The target is a P-II family nitrogen regulatory protein from Eubacteriales.

Target sequence: MIHDDVPSCLEFLTIIAGRKLKASLIESLSAEGGRLITVMYGKGSVKTDYLRDMFGLVPEENKVVITCLLPCKKVDTVMDMLVSKFHFDKPNTGIAFTVPINITF

Starting nanobody, numbered sequentially along the chain: QVKLQESGGGLVQPGGSLRLSCASSVPISSLFRVGWYRQAPGKQRELVAGIYRDGGTEYADSVKGRFTISRDDAKNTVFLQMNSLTTEDTAVYYCNAKDYTLGGRYDYWGQGTQVTVSS

In silico complex, binder last:
């Protein structure tokens, strides 16, 4: 529906972090309007030096992967919050990234 | 690594116009958003205008109707057309790019270009 209030620009957010951050991450994403929040649990099995060198992650810790959809105008707010509240700019905290969603159908 | 180079600043009389350019070392379409911030003496840096990779734009209230952001993807360049300038627009203008992809940095900044609006 053209009249529906569907965002014209969406980004797919992915967060990889220590499992103990799960509840606070979900709460914060929901508060910022994150939709379709999905949680996956896992343990890291990639080479330790690669993760530490590239992303500042500790590969041996239990991890959670959290994904959600964000309107483009909310992405800055969410990424800033991940830095200020969860310290994602520091090593051994977490990584976050977004990719565009192209809705052409 | 994204490198940004501003140009087009200078001295202009009130009511005049300037066009700023920001050349990017990577395609504009690969960046989440490219935009302009400004910082006047004694003030905090503030957003002026931004253009998202899908072409959507945003403007500070203080510049709406006077400033227009645009891009030329073939030239990897973003422009800020500034019309009806006042002394309150005097500042250093910085180009900024946001890149939230895996392996990107969140922020890239140019060195800034001075805009001075004075009689």
């Amino acid at each position: 529906m053209i009249h529906d209030d569907v965002p014209s620009c969406l980004e797919f957010l992915t967060i990889i972090a220590g499992r103990k951050l799960k509840a606070s991450l979900i709460e914060s994403l929901s508060a910022e309007g994150g939709r379709l929040i999905t949680v996956m649990y896992g343990k890291g099995s990639v080479k330790t030096d690669y993760l530490r060198d590239m992303f500042g992650l500790v590969p041996e810790e239990n991890k959670v992967v959290i994904t959600c959809l964000l309107p483009c105008k909310k992405v800055d707010t969410v990424m800033d919050m991940l830095v200020s509240k969860f310290h994602f700019d520091k090593p051994n905290t977490g990584i976050a990234f977004t990719v565009p969603i192209n809705i052409t159908f | 690594q994204v490198k940004l180079q501003e140009s087009g600043g200078g001295l202009v009389q009130p009511g005049g116009s300037l066009r700023l350019s920001c050349a990017s070392s990577v395609p504009i379409s690969s960046l989440f958003r490219v935009g302009w911030y400004r910082q006047a003496p004694g003030k905090q840096r503030e957003l002026v205008a931004g253009i998202y990779r899908d072409g959507g734009t945003e403007y500070a209230d203080s510049v709406k109707g006077r400033f227009t952001i645009s891009r030329d993807d073939a030239k990897n360049t973003v422009f800020l057309q500034m019309n009806s300038l006042t002394t309150e627009d005097t500042a250093v203008y910085y180009c900024n790019a946001k890149d939230y992809t895996l392996g990107g940095r969140y922020d890239y900044w140019g060195q800034g270009t001075q805009v001075t609006v004075s009689s």

All structures and binding effects here are model predictions, not experimental findings.

## Mutant 1

We begin with F32→Y + Y100→L + T101→S. In CDR1, F32 rests against the target's E11, C72 and V75. In CDR3, Y100 lies on the target's V75, M79 and T98, hydrogen-bonds to D76 and pairs backbones with T98, while T101 grazes F97 and T98.

Predicted affinity falls sharply relative to the starting design, which we keep. The mutant cannot be placed reliably. Leucine lacks tyrosine's ring and hydroxyl, a plausible cost, but any of the substitutions could be responsible.

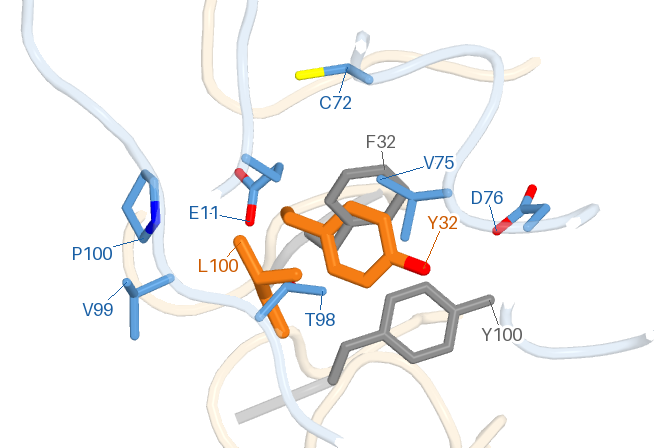
Y100→L and F32→Y on the earlier pose near target E11, V75, D76 and T98, with old side chains gray, new ones orange and target residues blue. The close-ups each come from a single predicted structure, whose polar contacts are dashed; the text follows the consensus of the predictions, so the two can differ.

## Mutant 2

Both K98→R + L102→G lie in CDR3. K98 hardly reaches the target's D76, and L102 leans on its F55 and F97.

This mutant ranks higher for predicted binding and becomes the best design so far. R98 forms a salt bridge with target D76, and G102 makes no lasting contact. Binder G104 now pairs backbones with target A96, and binder R105 forms a salt bridge with target D80. Arginine's reach and glycine's flexibility may together reseat the loop.

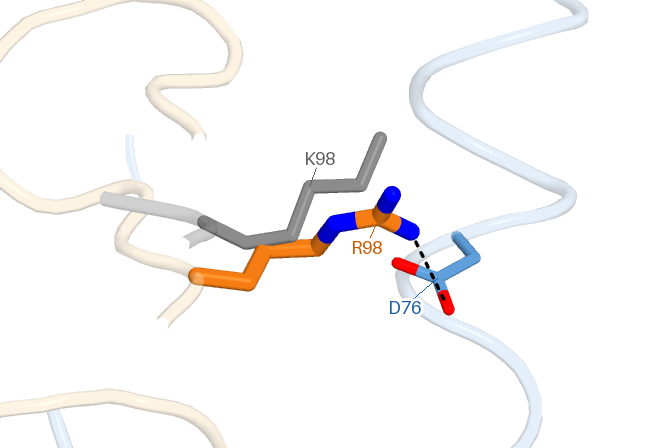
K98→R beside target D76.

## Mutant 3

In CDR2 we make Y52→H + D54→G. Y52 touches the target's C9, C72 and K73; D54 sits against C9 and hydrogen-bonds to its backbone.

The pair is predicted to favor binding and is carried forward. H52 keeps target C9 and C72, while G54 only brushes S8 and C9. Binder R53 gains a hydrogen bond to the target's T98 backbone and contact with V99, perhaps because smaller neighbors let it settle closer.

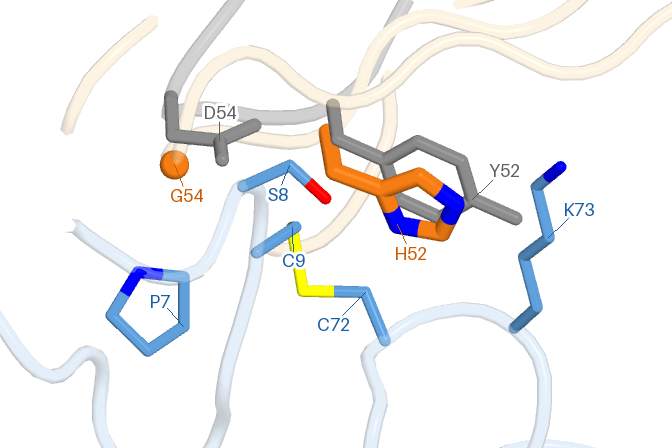
Y52→H and D54→G near target S8, C9, C72 and K73.

## Mutant 4

Next is F32→L + G55→L. F32 covers the target's E11, C72 and V75, and G55 skims its C9.

The prediction is greatly reduced binding, so neither substitution stays. No dependable pose emerges. Leucine may fit the ring's site poorly, or crowd the CDR2 turn at position 55.

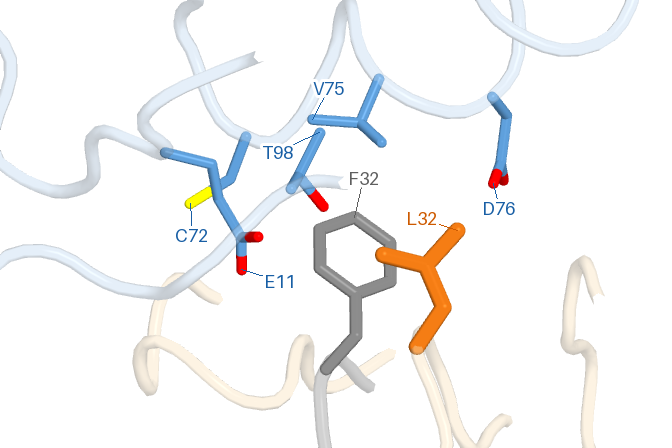
F32→L near target E11, C72 and V75.

## Mutant 5

Consider R53→K + Y100→Q. R53 forms a salt bridge with the target's E11, hydrogen-bonds to the T98 backbone and lies along V99 and P100. Y100 spans the target's helix at V75, D76 and M79 and its strand at T98.

With these in place, the binder is predicted to badly underperform the best design so far and is dropped. Its placement is uncertain. Lysine keeps the charge without arginine's spread of hydrogen-bond donors, and glutamine has no aromatic face; either loss could matter.

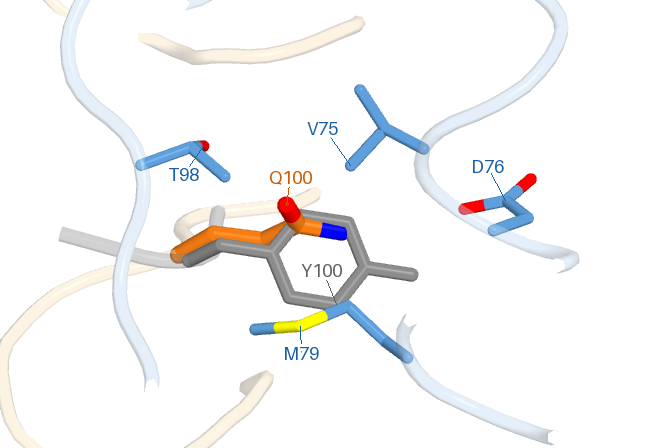
Y100→Q on the earlier pose near target V75, D76, M79 and T98.

## Mutant 6

In R98→I + Y100→H, both original residues engage the target's D76, R98 by a salt bridge and Y100 by a hydrogen bond.

Computed binding is much weaker, and we discard the pair. The model finds no convincing arrangement. Isoleucine cannot pair with a carboxylate and histidine is shorter than tyrosine, so D76 plausibly loses partners.

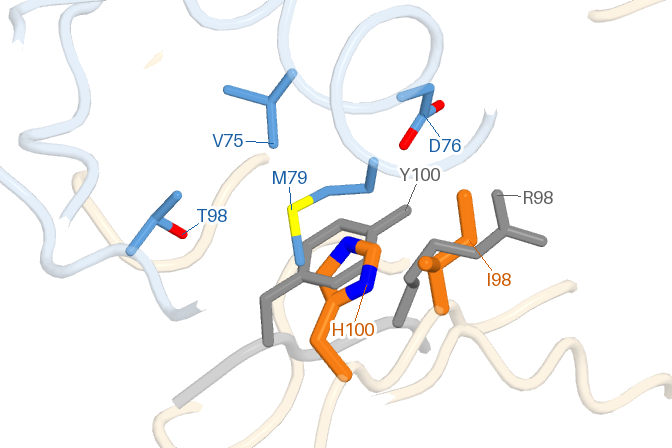
Y100→H and R98→I near target V75, D76, M79 and T98.

## Mutant 7

R98→K + G104→A changes the arginine paired with target D76 and the glycine whose backbone bonds to target A96.

Predicted affinity drops far below the best design so far, which stands. K98 scarcely meets D76, and A104 has no stable contact. Binder R105 gains target M79, but binder Y100 loses target T98 and binder R53 loses target V99. Lysine seems a poor partner for D76 from here, though the alanine may share the blame.

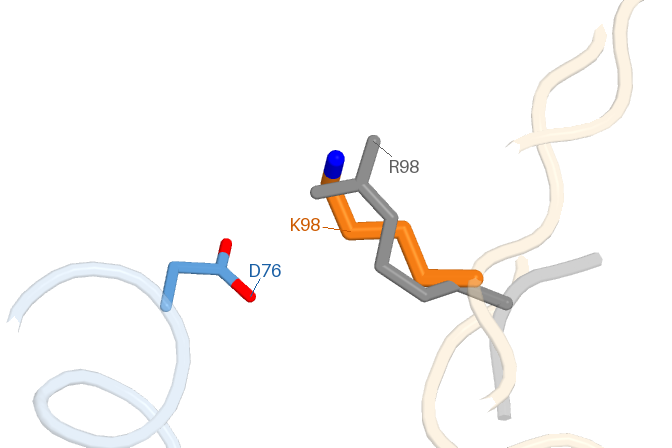
R98→K beside target D76.

## Mutant 8

G55→A + G56→N + G103→E replaces glycines that lightly touch the target: G55 and G56 at C9, G103 at A96 and F97.

The mutant ranks far lower for predicted binding and is set aside. A55 loses contact, N56 hydrogen-bonds to target S8 and rests on C9, and E103 grazes target F88 and A96. Binder R53 gains a hydrogen bond to target T98 but leaves V99, and binder Y100 loses T98. A charge beside nonpolar residues, or a stiffer CDR2, may outweigh the new bonds.

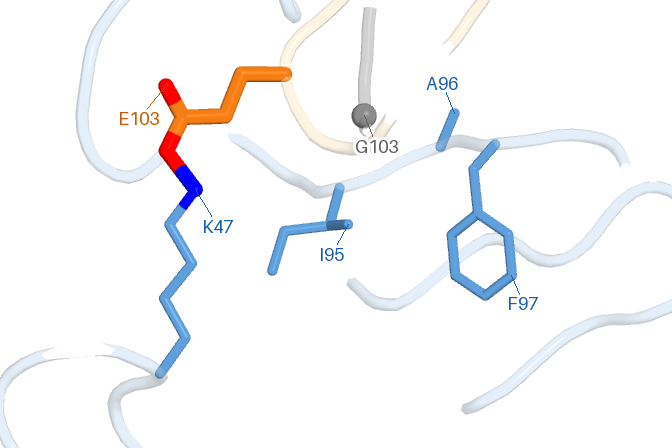
G103→E near target K47, I95, A96 and F97.

## Mutant 9

Now take F32→H + H52→Y + G103→A. F32 contacts the target's E11, C72 and V75, H52 its C9 and C72, and G103, faintly, its A96 and F97.

The combination is predicted to be strongly unfavorable and is not kept. H32 retains only target V75, Y52 regains K73, and A103 meets F88. Among other shifts, binder R33 loses its salt bridge with target D76. A polar ring at 32 may suit this largely nonpolar patch poorly, but its effect is not isolated.

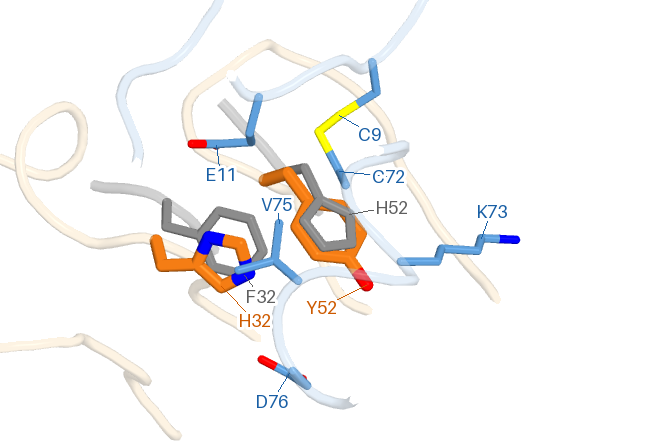
F32→H and H52→Y near target C9, E11, C72, K73 and V75.

## Mutant 10

R53→L + T101→M alters residues that both hydrogen-bond to the target's T98 backbone; R53 also pairs with its E11.

The model predicts a large loss of binding, so we move on without them. It gives no trustworthy pose. Neither new side chain can replace those polar bonds, and leaving E11 unpaired is a likely cost.

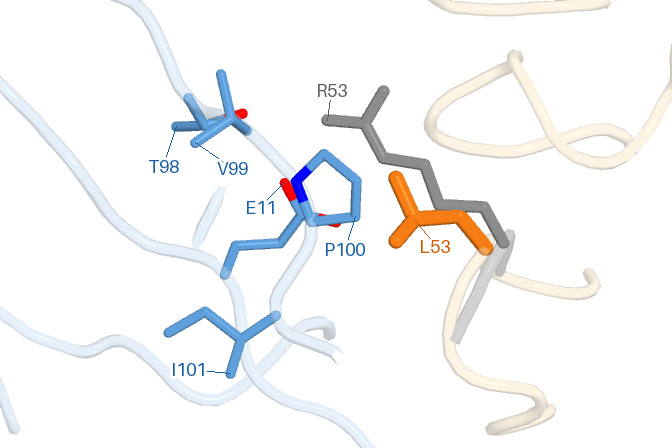
R53→L on the earlier pose near target E11, T98, V99 and P100.

## Mutant 11

With R98→N + G103→V, we change the salt bridge partner of target D76 and the glycine skimming target A96 and F97.

This binder is expected to fall well short of the best design so far and is dropped. Its position is unresolved. Short, neutral asparagine probably cannot stand in for arginine, and branched valine may also strain the loop.

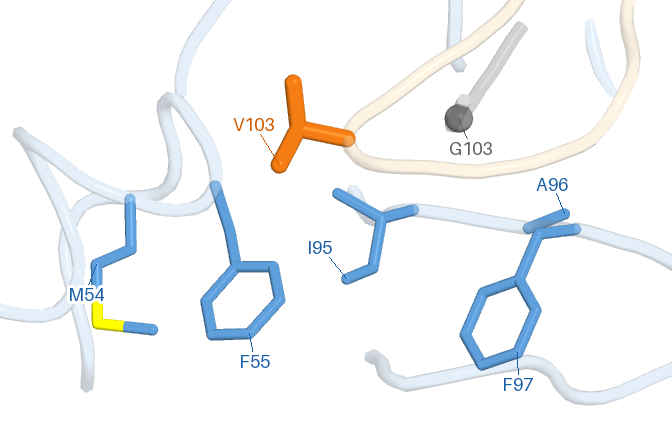
G103→V near target F55, I95, A96 and F97.

## Mutant 12

Next comes E58→D + G103→A + G104→I. E58 just reaches the target's K73, G103 brushes its A96 and F97, and G104 pairs backbones with A96.

Computed binding is tighter, making this the best design so far. D58 forms a salt bridge with target K73, A103 rests on target L82, and I104 lies against target D89. Binder R53 gains a hydrogen bond to target T98 but leaves V99, binder F32 leaves target C72, and binder Y100 loses its backbone pairing.

CDR3 appears to trade strand pairing for side-chain packing. G103→A also occurs in mutant 9, so its value may depend on the accompanying substitutions.

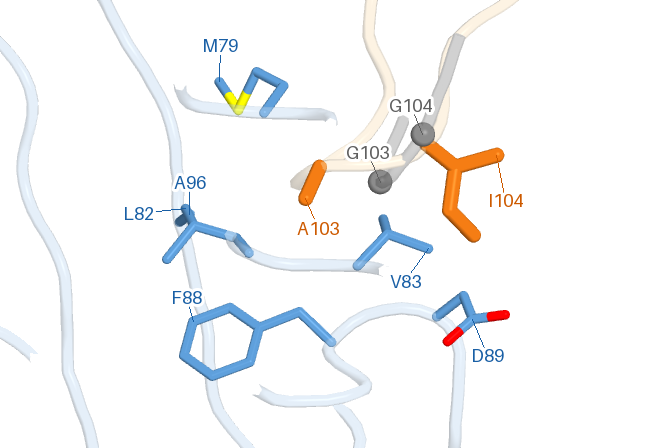
G103→A and G104→I near target L82, F88, D89 and A96, with the old binder laid onto the new pose.

## Mutant 13

I28→V + T101→I changes residues that have no persistent target contact at this stage.

Predicted affinity stays about level, and neither is adopted. The new residues also stay clear of the target, which probably explains the tolerance.

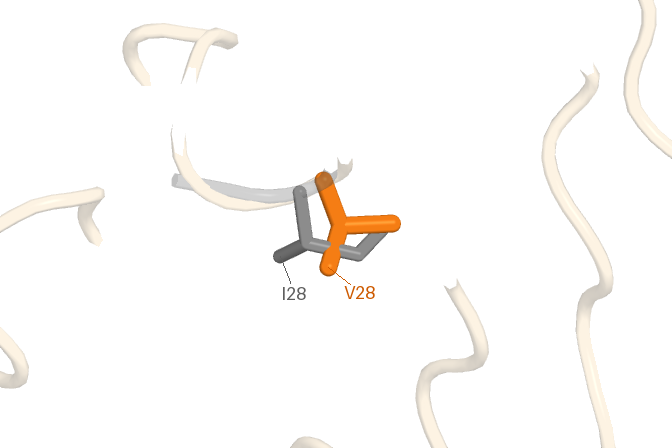
I28→V, with no target residue close enough to draw.

## Mutant 14

In S30→T + R33→K + Y106→H, only R33 currently holds the target, through a salt bridge with D76.

The mutant ranks about equally for predicted binding, so the best design so far remains. K33 preserves the bridge, while T30 and H106 make no regular contact. Position 33 seems to accept either positive side chain.

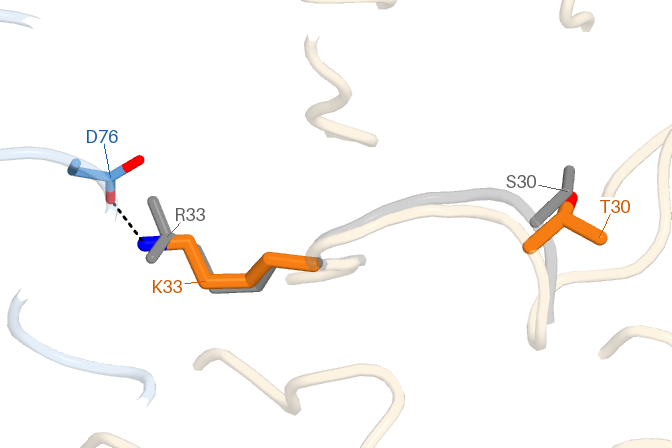
R33→K and S30→T, with target D76.

## Mutant 15

I28→V + V34→T changes CDR1 residues that do not engage the target.

The pair is predicted to be largely inconsequential and is left out. Neither gains a contact, and threonine's valine-like shape likely preserves the loop.

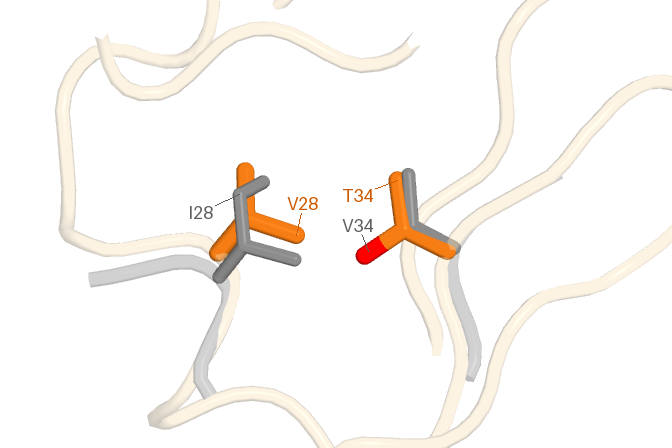
I28→V and V34→T, with no target residue in drawing range.

## Mutant 16

I28→V + L31→I also involves CDR1 residues without sustained target contact.

The prediction is essentially unchanged binding, and we retain the best design so far. Both remain off the interface, where similar nonpolar side chains appear interchangeable.

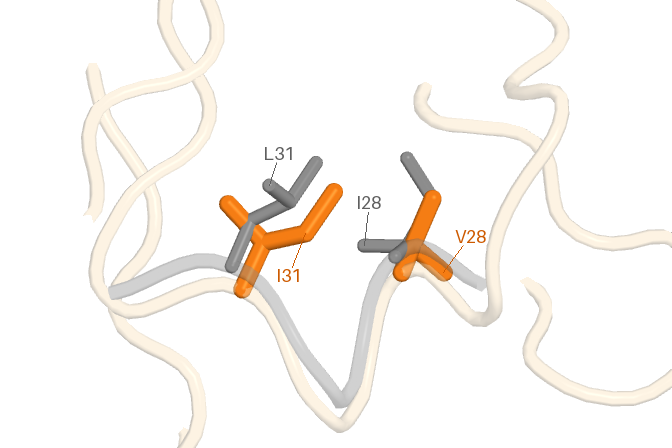
I28→V and L31→I, with no target residue near enough to show.

## Mutant 17

In D58→E + R105→S, D58 pairs with the target's K73, while R105 forms salt bridges with its D76 and D80 and hydrogen-bonds to the D76 backbone.

The binder is predicted to roughly match the best design so far and does not replace it. Yet E58 only grazes K73, and S105 loses contact. The contacts do not explain this outcome; exposed salt bridges may gain little over interacting with water.

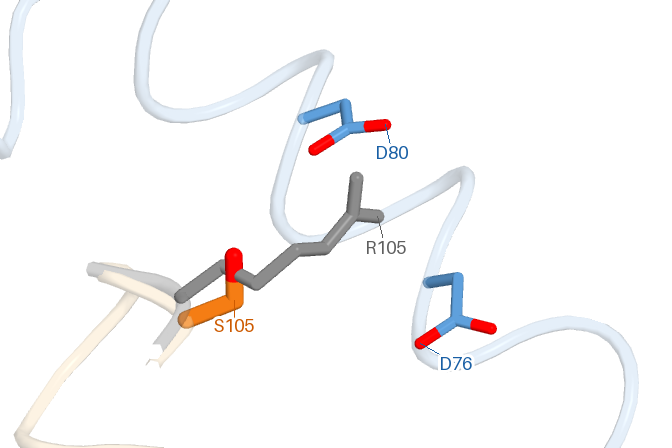
R105→S near target D76 and D80.

## What the target wants

The best design overall is mutant 12: QVKLQESGGGLVQPGGSLRLSCASSVPISSLFRVGWYRQAPGKQRELVAGIHRGGGTDYADSVKGRFTISRDDAKNTVFLQMNSLTTEDTAVYYCNARDYTGAIRYDYWGQGTQVTVSS

It carries Y52→H + D54→G + E58→D + K98→R + L102→G + G103→A + G104→I, and is predicted to bind far better than the start, with a confidently modelled interface.

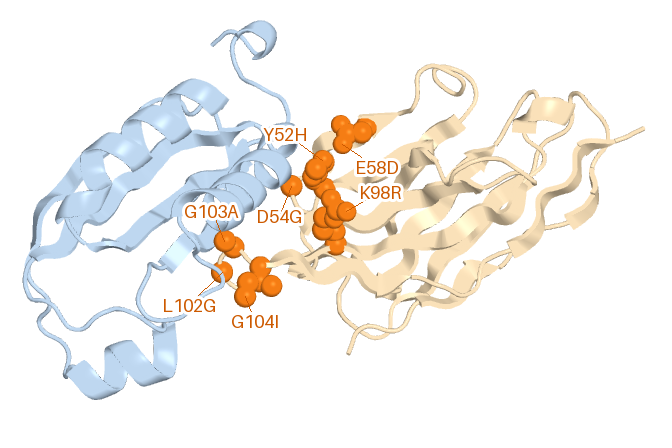
The final complex, target pale blue and binder pale orange, with side chains that differ from the start as orange spheres.

The predictions favor surrounding the target's D76 with binder R98, a positive residue at 33 and the hydroxyl of Y100, whose ring lies on target M79. They favor binder F32 against target E11 and V75, and binder R53 reaching target E11, T98 and P100. In CDR2, they favor H52 on target C9 and C72, together with G54. In CDR3, with G102 present, they favor nonpolar A103 and I104 against target L82 and D89.

The salt bridges from binder D58 and R105 appear dispensable, and conservative changes away from the interface have little predicted effect. The predictions argue against replacing binder F32, R53, R98 or Y100, even with similar residues, and against adding side chains at G55. Every such mutant fares far worse in the model, although each carries other substitutions too.